The target is a chorismate mutase family protein from Rhodococcus.

Target sequence: MDDTNGRNGAGRTDRTIHREVSAPHAHDELESLREELDRIDGQLLDSVRDRIDVCARIAVVKRRSAIPMMQPRRVGAVHEHARSYAQRHDLSVDFLRNLYDLLIAETCRVEDAIIDAVEPPDELGVRVRAVGGD

Starting minibinder sequence: SKIYLEESKIALEQFREGGSILLGKVYIKHFAKEGNLPDAEKYSKSNDPEEILSALEKIVEYYEEEVKNN

The two are predicted to dock like this:
């Protein structure tokens, strides 16, 4: 029967139908690349989560130690690292800097929420001190 | 307060050297809030680079005066 056990378009009478069916190698290759991309995207998202978690723990330390929440010196070091990385790997410097600016803005938002949560609103403000509560 | 002066100066210089509007607004929000500088903090929602620059300059001037007086 067929030219080998795999189904190739060669050696058939209806090339149009076999060509469309034979293109499963292109579809399989595309699907395989998409699966690889999905795995890499998962690693990327996990790294972003972990970075936010570390930055949140740093914020708690800064709060307890009276260290400024915003440290542009550290931001500059992050930008320089991103620039150097982009140059070594032939990536866009502007893209990586913008990516880090987004990450920094998001971590600042999360850090603000954590600081507010450390001193939650007084839901018991109706507790009167008239009795000398202590 | 000496640390805040140093960091605010670095923020200003970064913005002058081409720092993003997004990051400039984040800097204004935090430094002005920390220094209780409502005249500067209101620019944390601005998209005008000259307003952001002016706000960062005001923040540095505040911390310069604070260090000088302490």
């Amino acid at each position: 029967m067929d030219d080998t056990n795999g189904r190739n378009g060669a050696g058939r009478t209806d090339r149009t139908i076999h060509r469309e069916v034979s293109a499963p190698h292109a579809h399989d290759e595309l699907e395989s690349l998409r699966e690889e991309l999905d795995r890499i995207d998962g690693q990327l998202l996990d790294s972003v989560r972990d970075r936010i978690d570390v930055c949140a723990r740093i914020a708690v330390v800064k709060r307890r130690s009276a260290i400024p929440m915003m440290q542009p010196r550290r931001v500059g070091a992050v930008h320089e690292h991103a620039r150097s990385y982009a140059q070594r790997h032939d990536l866009s410097v502007d893209f990586l800097r913008n990516l880090y600016d987004l990450l920094i803005a998001e971590t600042c938002r999360v850090e603000d929420a954590i600081i507010d949560a450390v001193e939650p609103p007084d839901e018991l403000g109706v507790r009167v001190r008239a009795v000398g509560g202590d | 307060s000496k640390i805040y002066l140093e960091e605010s100066k670095i923020a200003l210089e970064q913005f002058r050297e081409g720092g993003s509007i997004l990051l400039g607004k984040v800097y204004i929000k935090h430094f002005a809030k920390e220094g209780n500088l409502p005249d500067a903090e209101k620019y944390s929602k601005s998209n005008d680079p000259e307003e952001i620059l002016s706000a960062l300059e005001k923040i540095v001037e505040y911390y310069e005066e604070e260090v000088k007086n302490n």

All structures here are computed, and the effect of each replacement is inferred from the predicted interface rather than measured.

The first variant, Y4R+V26K, gives a predicted loss against the starting design, which remains the parent. Binder Tyr4, on helix 1, rests on target Pro68, and binder Val26, on helix 2, meets target Ala105 and Cys108. With both replaced, the binder has no reliable placement, perhaps because these nonpolar surfaces offer a charge nothing to pair with.

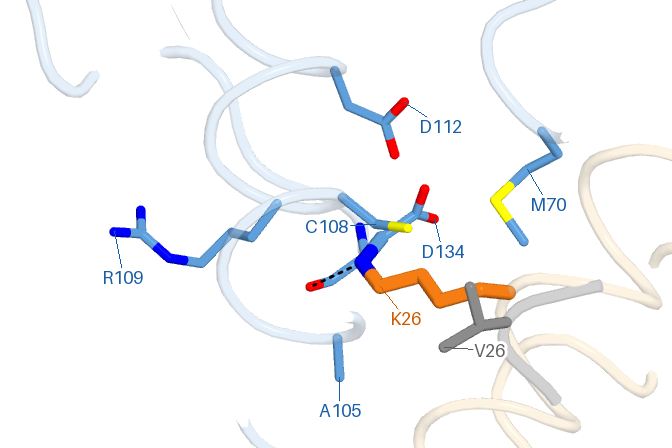
V26K near target Ala105, Cys108 and Arg109, with the old side chain gray, the new one orange and target residues blue. Throughout, dashed lines are the polar contacts of just the one model drawn; only those that persist from model to model count as bonds in the text.

Q14L+H30E is also computed to be unfavorable. In the parent, Gln14 hydrogen-bonds to the backbone of target Pro72, while His30 touches target Met70 and Cys108 and hydrogen-bonds to Asp112. The variant's binding mode is uncertain, but leucine cannot make the first bond, and glutamate could repel the aspartate.

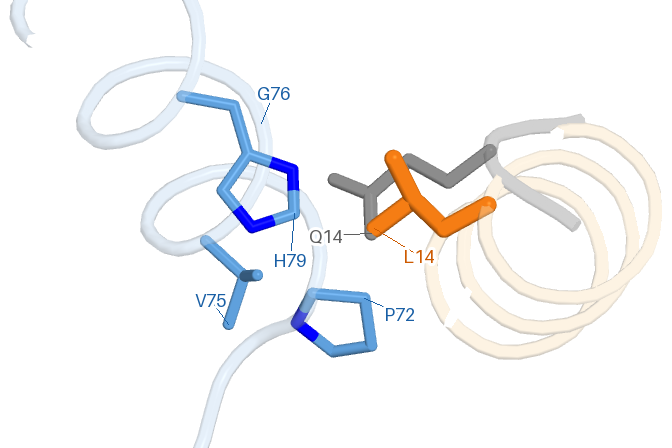
Q14L beside target Pro72, Val75, Gly76 and His79.

With I3V+Q14F, predicted affinity is far lower, and no well-defined complex emerges. Valine shortens the binder side chain lying against target Pro68, while phenylalanine puts a bulky ring in place of the amide bonded to target Pro72. Either could be responsible.

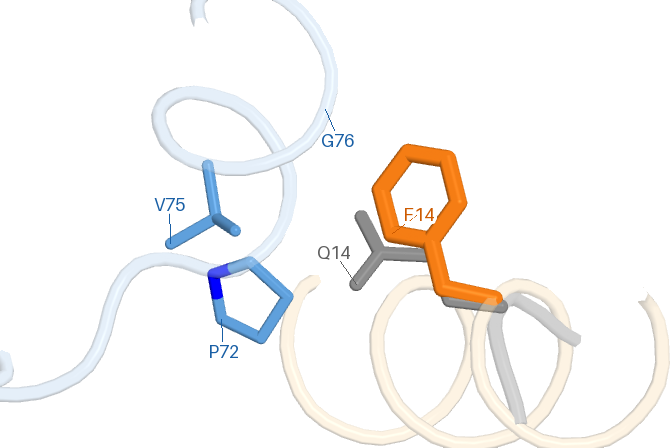
Q14F near target Pro72, Val75 and Gly76, with the variant laid onto the parent's pose.

K9R+H30S brings a predicted gain and becomes the parent. Binder position 9 makes no lasting contact before or after. Ser30 keeps target Met70 but gives up the histidine's contacts with Cys108 and Asp112. Further along helix 2, binder Lys33 now forms a salt bridge with target Asp116, and binder Glu34 lies against target Met69 and hydrogen-bonds to its backbone. The smaller serine may let this stretch settle closer, though its effect is not isolated.

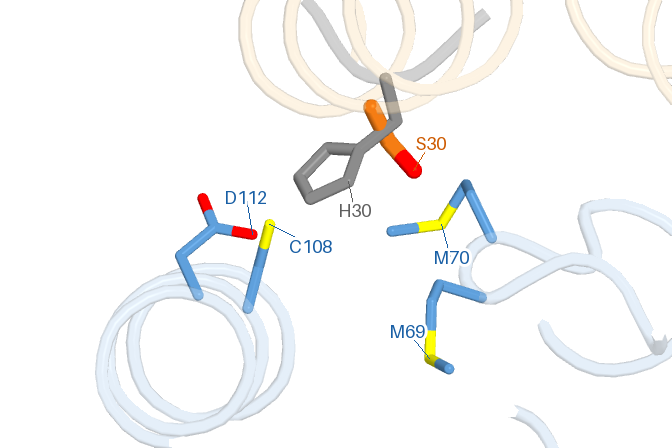
H30S among target Met69, Met70, Cys108 and Asp112.

Y27N leaves predicted affinity about unchanged and is not carried forward. Binder Tyr27 covers target Met70, Pro72 and Val75, whereas asparagine only grazes the first two. The ring seems dispensable here, possibly because binder Val26 picks up a contact with target Met70.

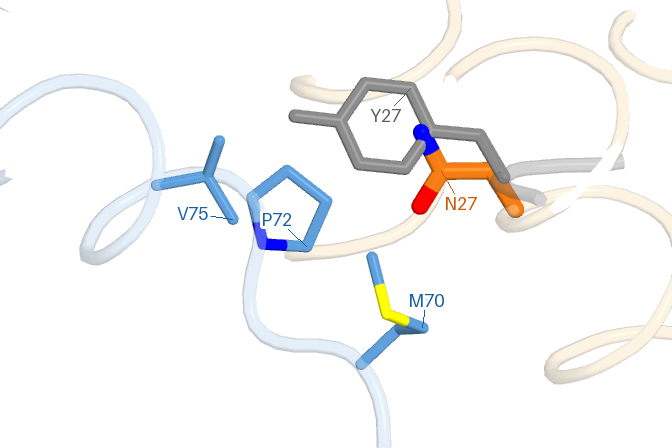
Y27N facing target Met70, Pro72 and Val75.

F31Y makes the modelled interaction much weaker. Binder Phe31, on helix 2, sits against target Met70 and Pro72, and adding a single hydroxyl leaves the complex without a dependable arrangement. That nonpolar spot probably lacks either room or a hydrogen-bond partner for the oxygen.

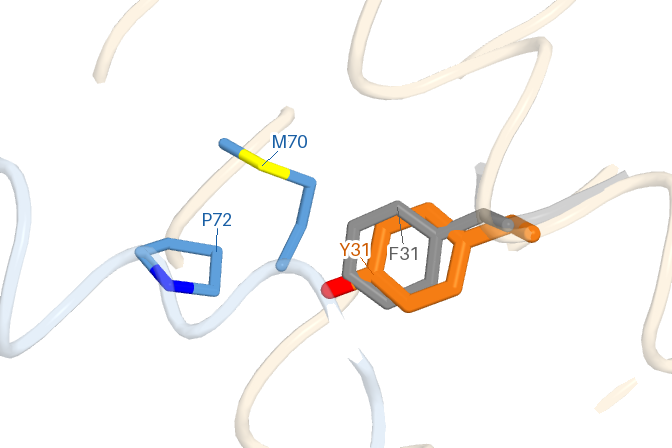
F31Y next to target Met70 and Pro72.

I3L+R16K is computed to be favorable, and both replacements pass into the parent. Binder Leu3 reaches target Ile67 as well as Pro68, while position 16 stays out of steady contact. The binder's Tyr4, Val26 and Glu34 gain target Ile67, Met70 and Ile115, respectively, although its Tyr27 loses target Val75. Leucine branches farther from the backbone than isoleucine and may fit this target loop better.

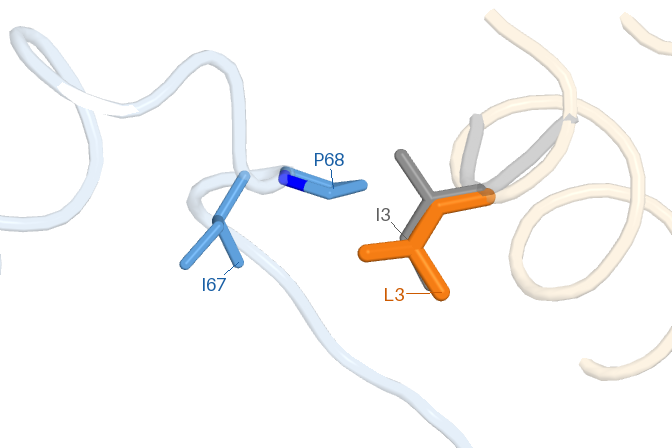
I3L at target Ile67 and Pro68, with the old binder laid onto the new pose.

A11L produces a large predicted loss. The methyl group of binder Ala11, on helix 1, lies directly against target Pro72, and with leucine there the binder cannot be placed with confidence. The likeliest reading is that the space admits only a small side chain.

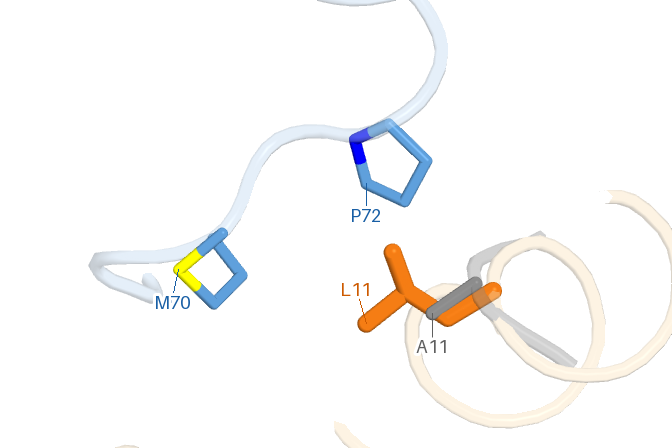
A11L beside target Met70 and Pro72.

Predicted affinity is also far lower for Y27L+K29V, whose docking is unresolved. The parent's Tyr27 contacts target Met70 and Pro72, and its Lys29 makes a salt bridge with target Asp112 that valine cannot form. Since asparagine is tolerated at 27, suspicion falls on the missing lysine, though leucine could bring its own problem.

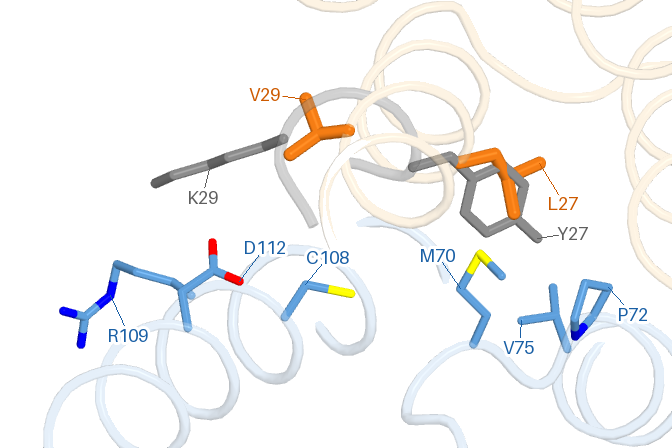
Y27L+K29V with target Met70, Pro72, Cys108 and Asp112.

K25Q+S30H is computed to be strongly unfavorable. Neither residue at binder position 25 engages the target consistently, and the restored His30 touches target Met70 without recovering its original hydrogen bond. The binder's Tyr4, Val26 and Lys33 lose their packing against target Ile67, Met70 and Asp112, respectively. Together with the earlier move to serine, this suggests that a small residue suits position 30.

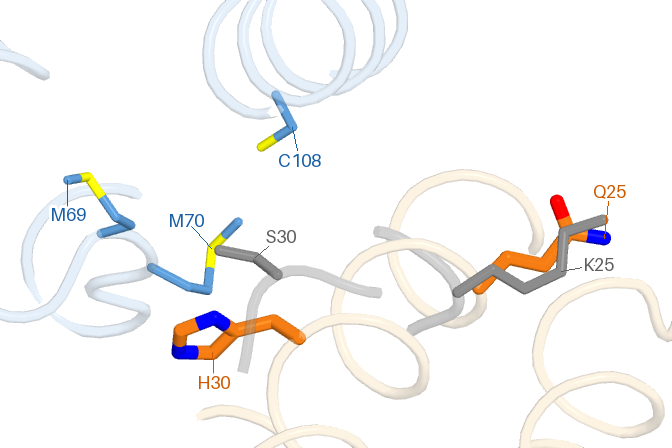
K25Q+S30H with target Met69, Met70 and Cys108.

The modelled interaction gets far weaker with Q14R+F31L. Binder Gln14 and Phe31 both touch target Pro72 in the parent, and the variant finds no convincing pose. Arginine may be too long to reproduce the glutamine's backbone hydrogen bond, and leucine lacks a flat aromatic face to lay against proline.

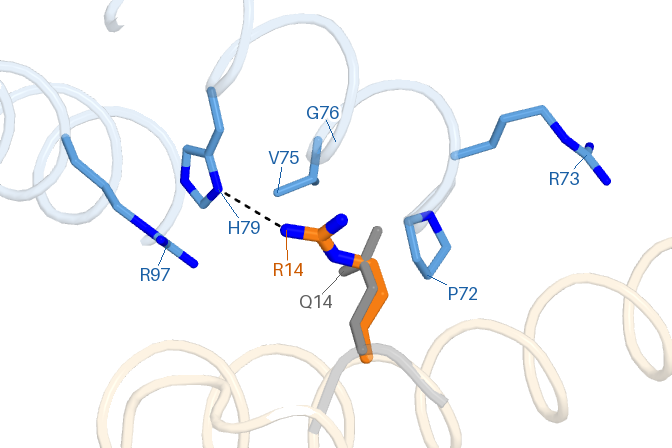
Q14R near target Pro72, Arg73, His79 and Arg97.

A40V raises predicted affinity and becomes the parent. Binder position 40, on helix 3, has no stable target contact as either alanine or valine. Elsewhere, binder Lys29 gains target Cys108 and binder Lys33 adds a salt bridge to target Asp112, although binder Glu41 brings a like charge near that aspartate. Direct contacts do not explain the result; valine may adjust the packing behind helix 2.

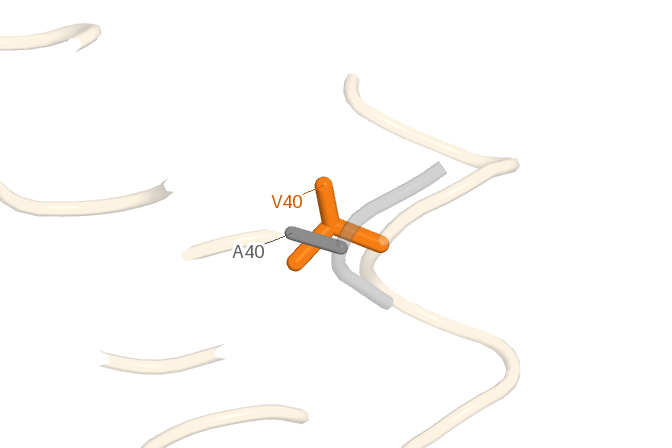
A40V, with no target residue close enough to be drawn.

I10Q+E34M comes with a large predicted loss. Binder Gln10 lies against target Pro72 and Arg73, as isoleucine does. Met34, however, disengages, giving up the glutamate's salt bridge with target Arg63, its backbone hydrogen bond to Met69 and its packing with Met69 and Ile115. The bridge from binder Lys33 to target Asp112 also goes. These losses plausibly outweigh new contacts from binder Glu6 and Glu7 to target Arg73.

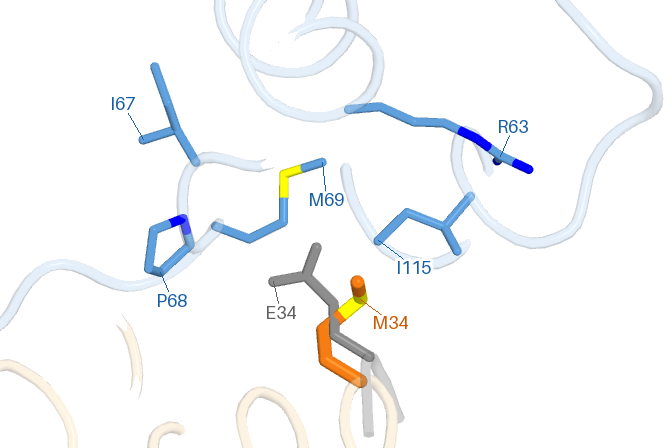
E34M near target Arg63, Met69 and Ile115.

For Y4K+K29G, predicted affinity is much lower. Binder Tyr4 spreads across target Ala66, Ile67, Pro68 and Leu124, of which the slender lysine keeps only Pro68. Glycine at 29 abandons target Cys108 and the Asp112 salt bridge, and may also loosen the helix. Both binder helices lose contacts, so neither replacement can be singled out.

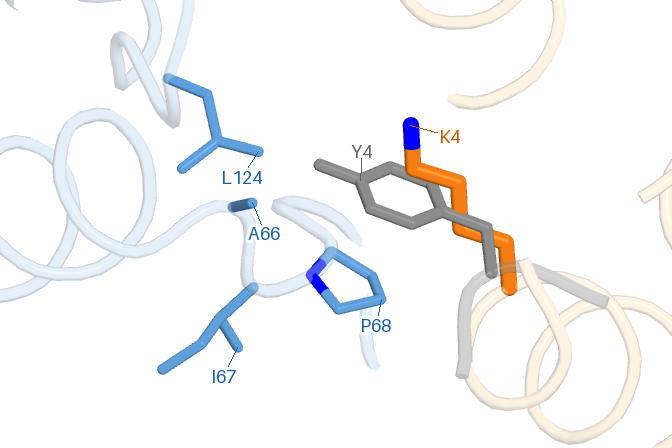
Y4K against target Ala66, Ile67, Pro68 and Leu124.

I10R+Y27I weakens the modelled interaction sharply. Binder Arg10 still touches target Pro72 and Arg73, but sets a positive charge beside another. Binder Ile27 contacts target Met70 instead of Pro72, and the binder's Leu3, Leu22 and Val26 lose target Ile67, Leu102 and Met70, respectively. Such scattered losses suggest a shift in how the whole binder sits.

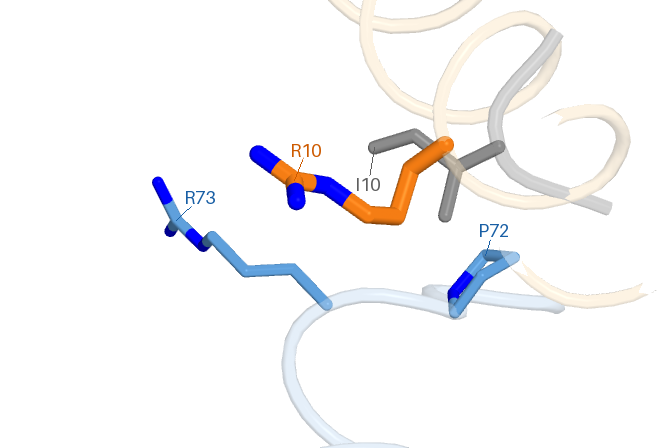
I10R beside target Pro72 and Arg73.

Q14L+L22I is computed to be highly unfavorable and yields no trustworthy binding geometry. Leucine at 14 again removes the group that hydrogen-bonds to target Pro72. Binder Leu22 nestles against target Asp101, Leu102 and Ala105, where a β-branched isoleucine might fit poorly.

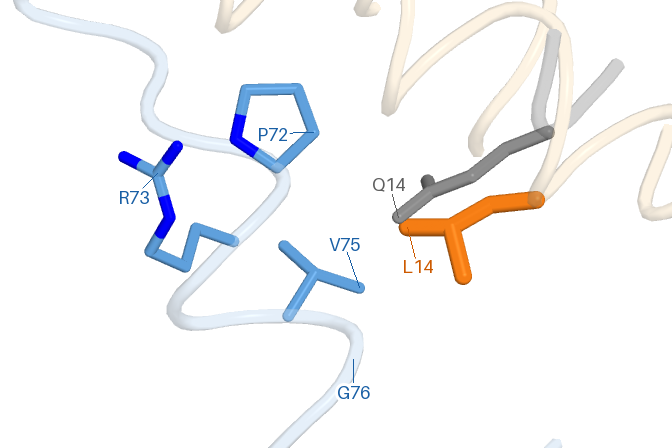
Q14L with target Pro72, Arg73, Val75 and Gly76.

K33N+N70Y gives a large predicted loss. Binder Lys33 bridges target Asp112 and Asp116 and leans on Ile115, whereas the short, neutral asparagine manages only a hydrogen bond to Asp112. Binder Asn70 merely brushes target Glu123, and tyrosine there holds no contact, so losing the lysine is the likelier cause.

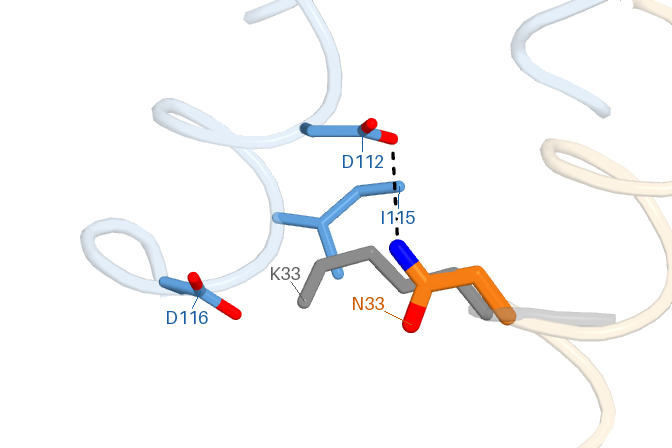
K33N facing target Asp112, Ile115 and Asp116.

The best design is therefore the parent carrying I3L+K9R+R16K+H30S+A40V, with predicted affinity far higher than at the start.

Final sequence: SKLYLEESRIALEQFKEGGSILLGKVYIKSFAKEGNLPDVEKYSKSNDPEEILSALEKIVEYYEEEVKNN

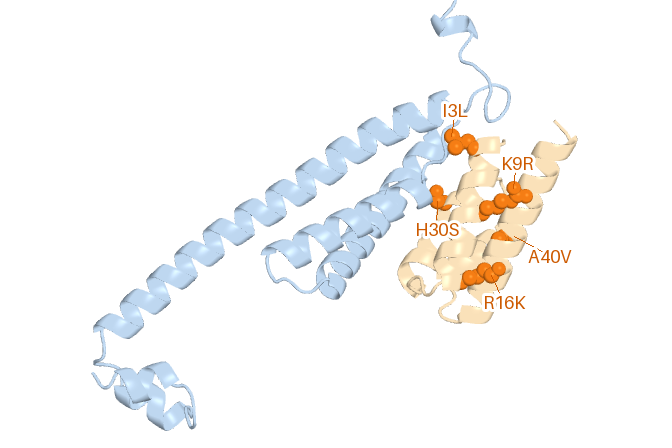
The whole final complex, with the target pale blue, the binder pale orange and side chains that differ from the start as orange spheres.

The predictions favor a binder that fits closely around the target stretch from Ala66 to Arg73. Binder Leu3 and Tyr4 cover target Ile67 and Pro68, while binder Glu7 pairs with target Arg73. Around target Pro72, the clearest preferences are for a small residue at binder position 11 and phenylalanine over tyrosine at 31. A nonpolar Ile10 and a hydrogen-bonding Gln14 also appear preferred on the binder, although that evidence comes from paired replacements. Position 27 can give up its ring for asparagine.

Along binder helix 2, the models favor nonpolar residues at 22, 23 and 26 against the target helix bearing Asp101 and Ala105, and a small serine at 30 against target Met70. Complementary charges complete the interface: lysines at 29 and 33 for the acidic patch at target Asp112 and Asp116, and glutamate at 34 for target Arg63 and the Met69 backbone. Valine at binder position 40 seems to help indirectly. The predictions argue against bulk at 11 or 30, a hydroxyl at 31, charges on the nonpolar contacts, and stripping helix 2 of its salt bridges.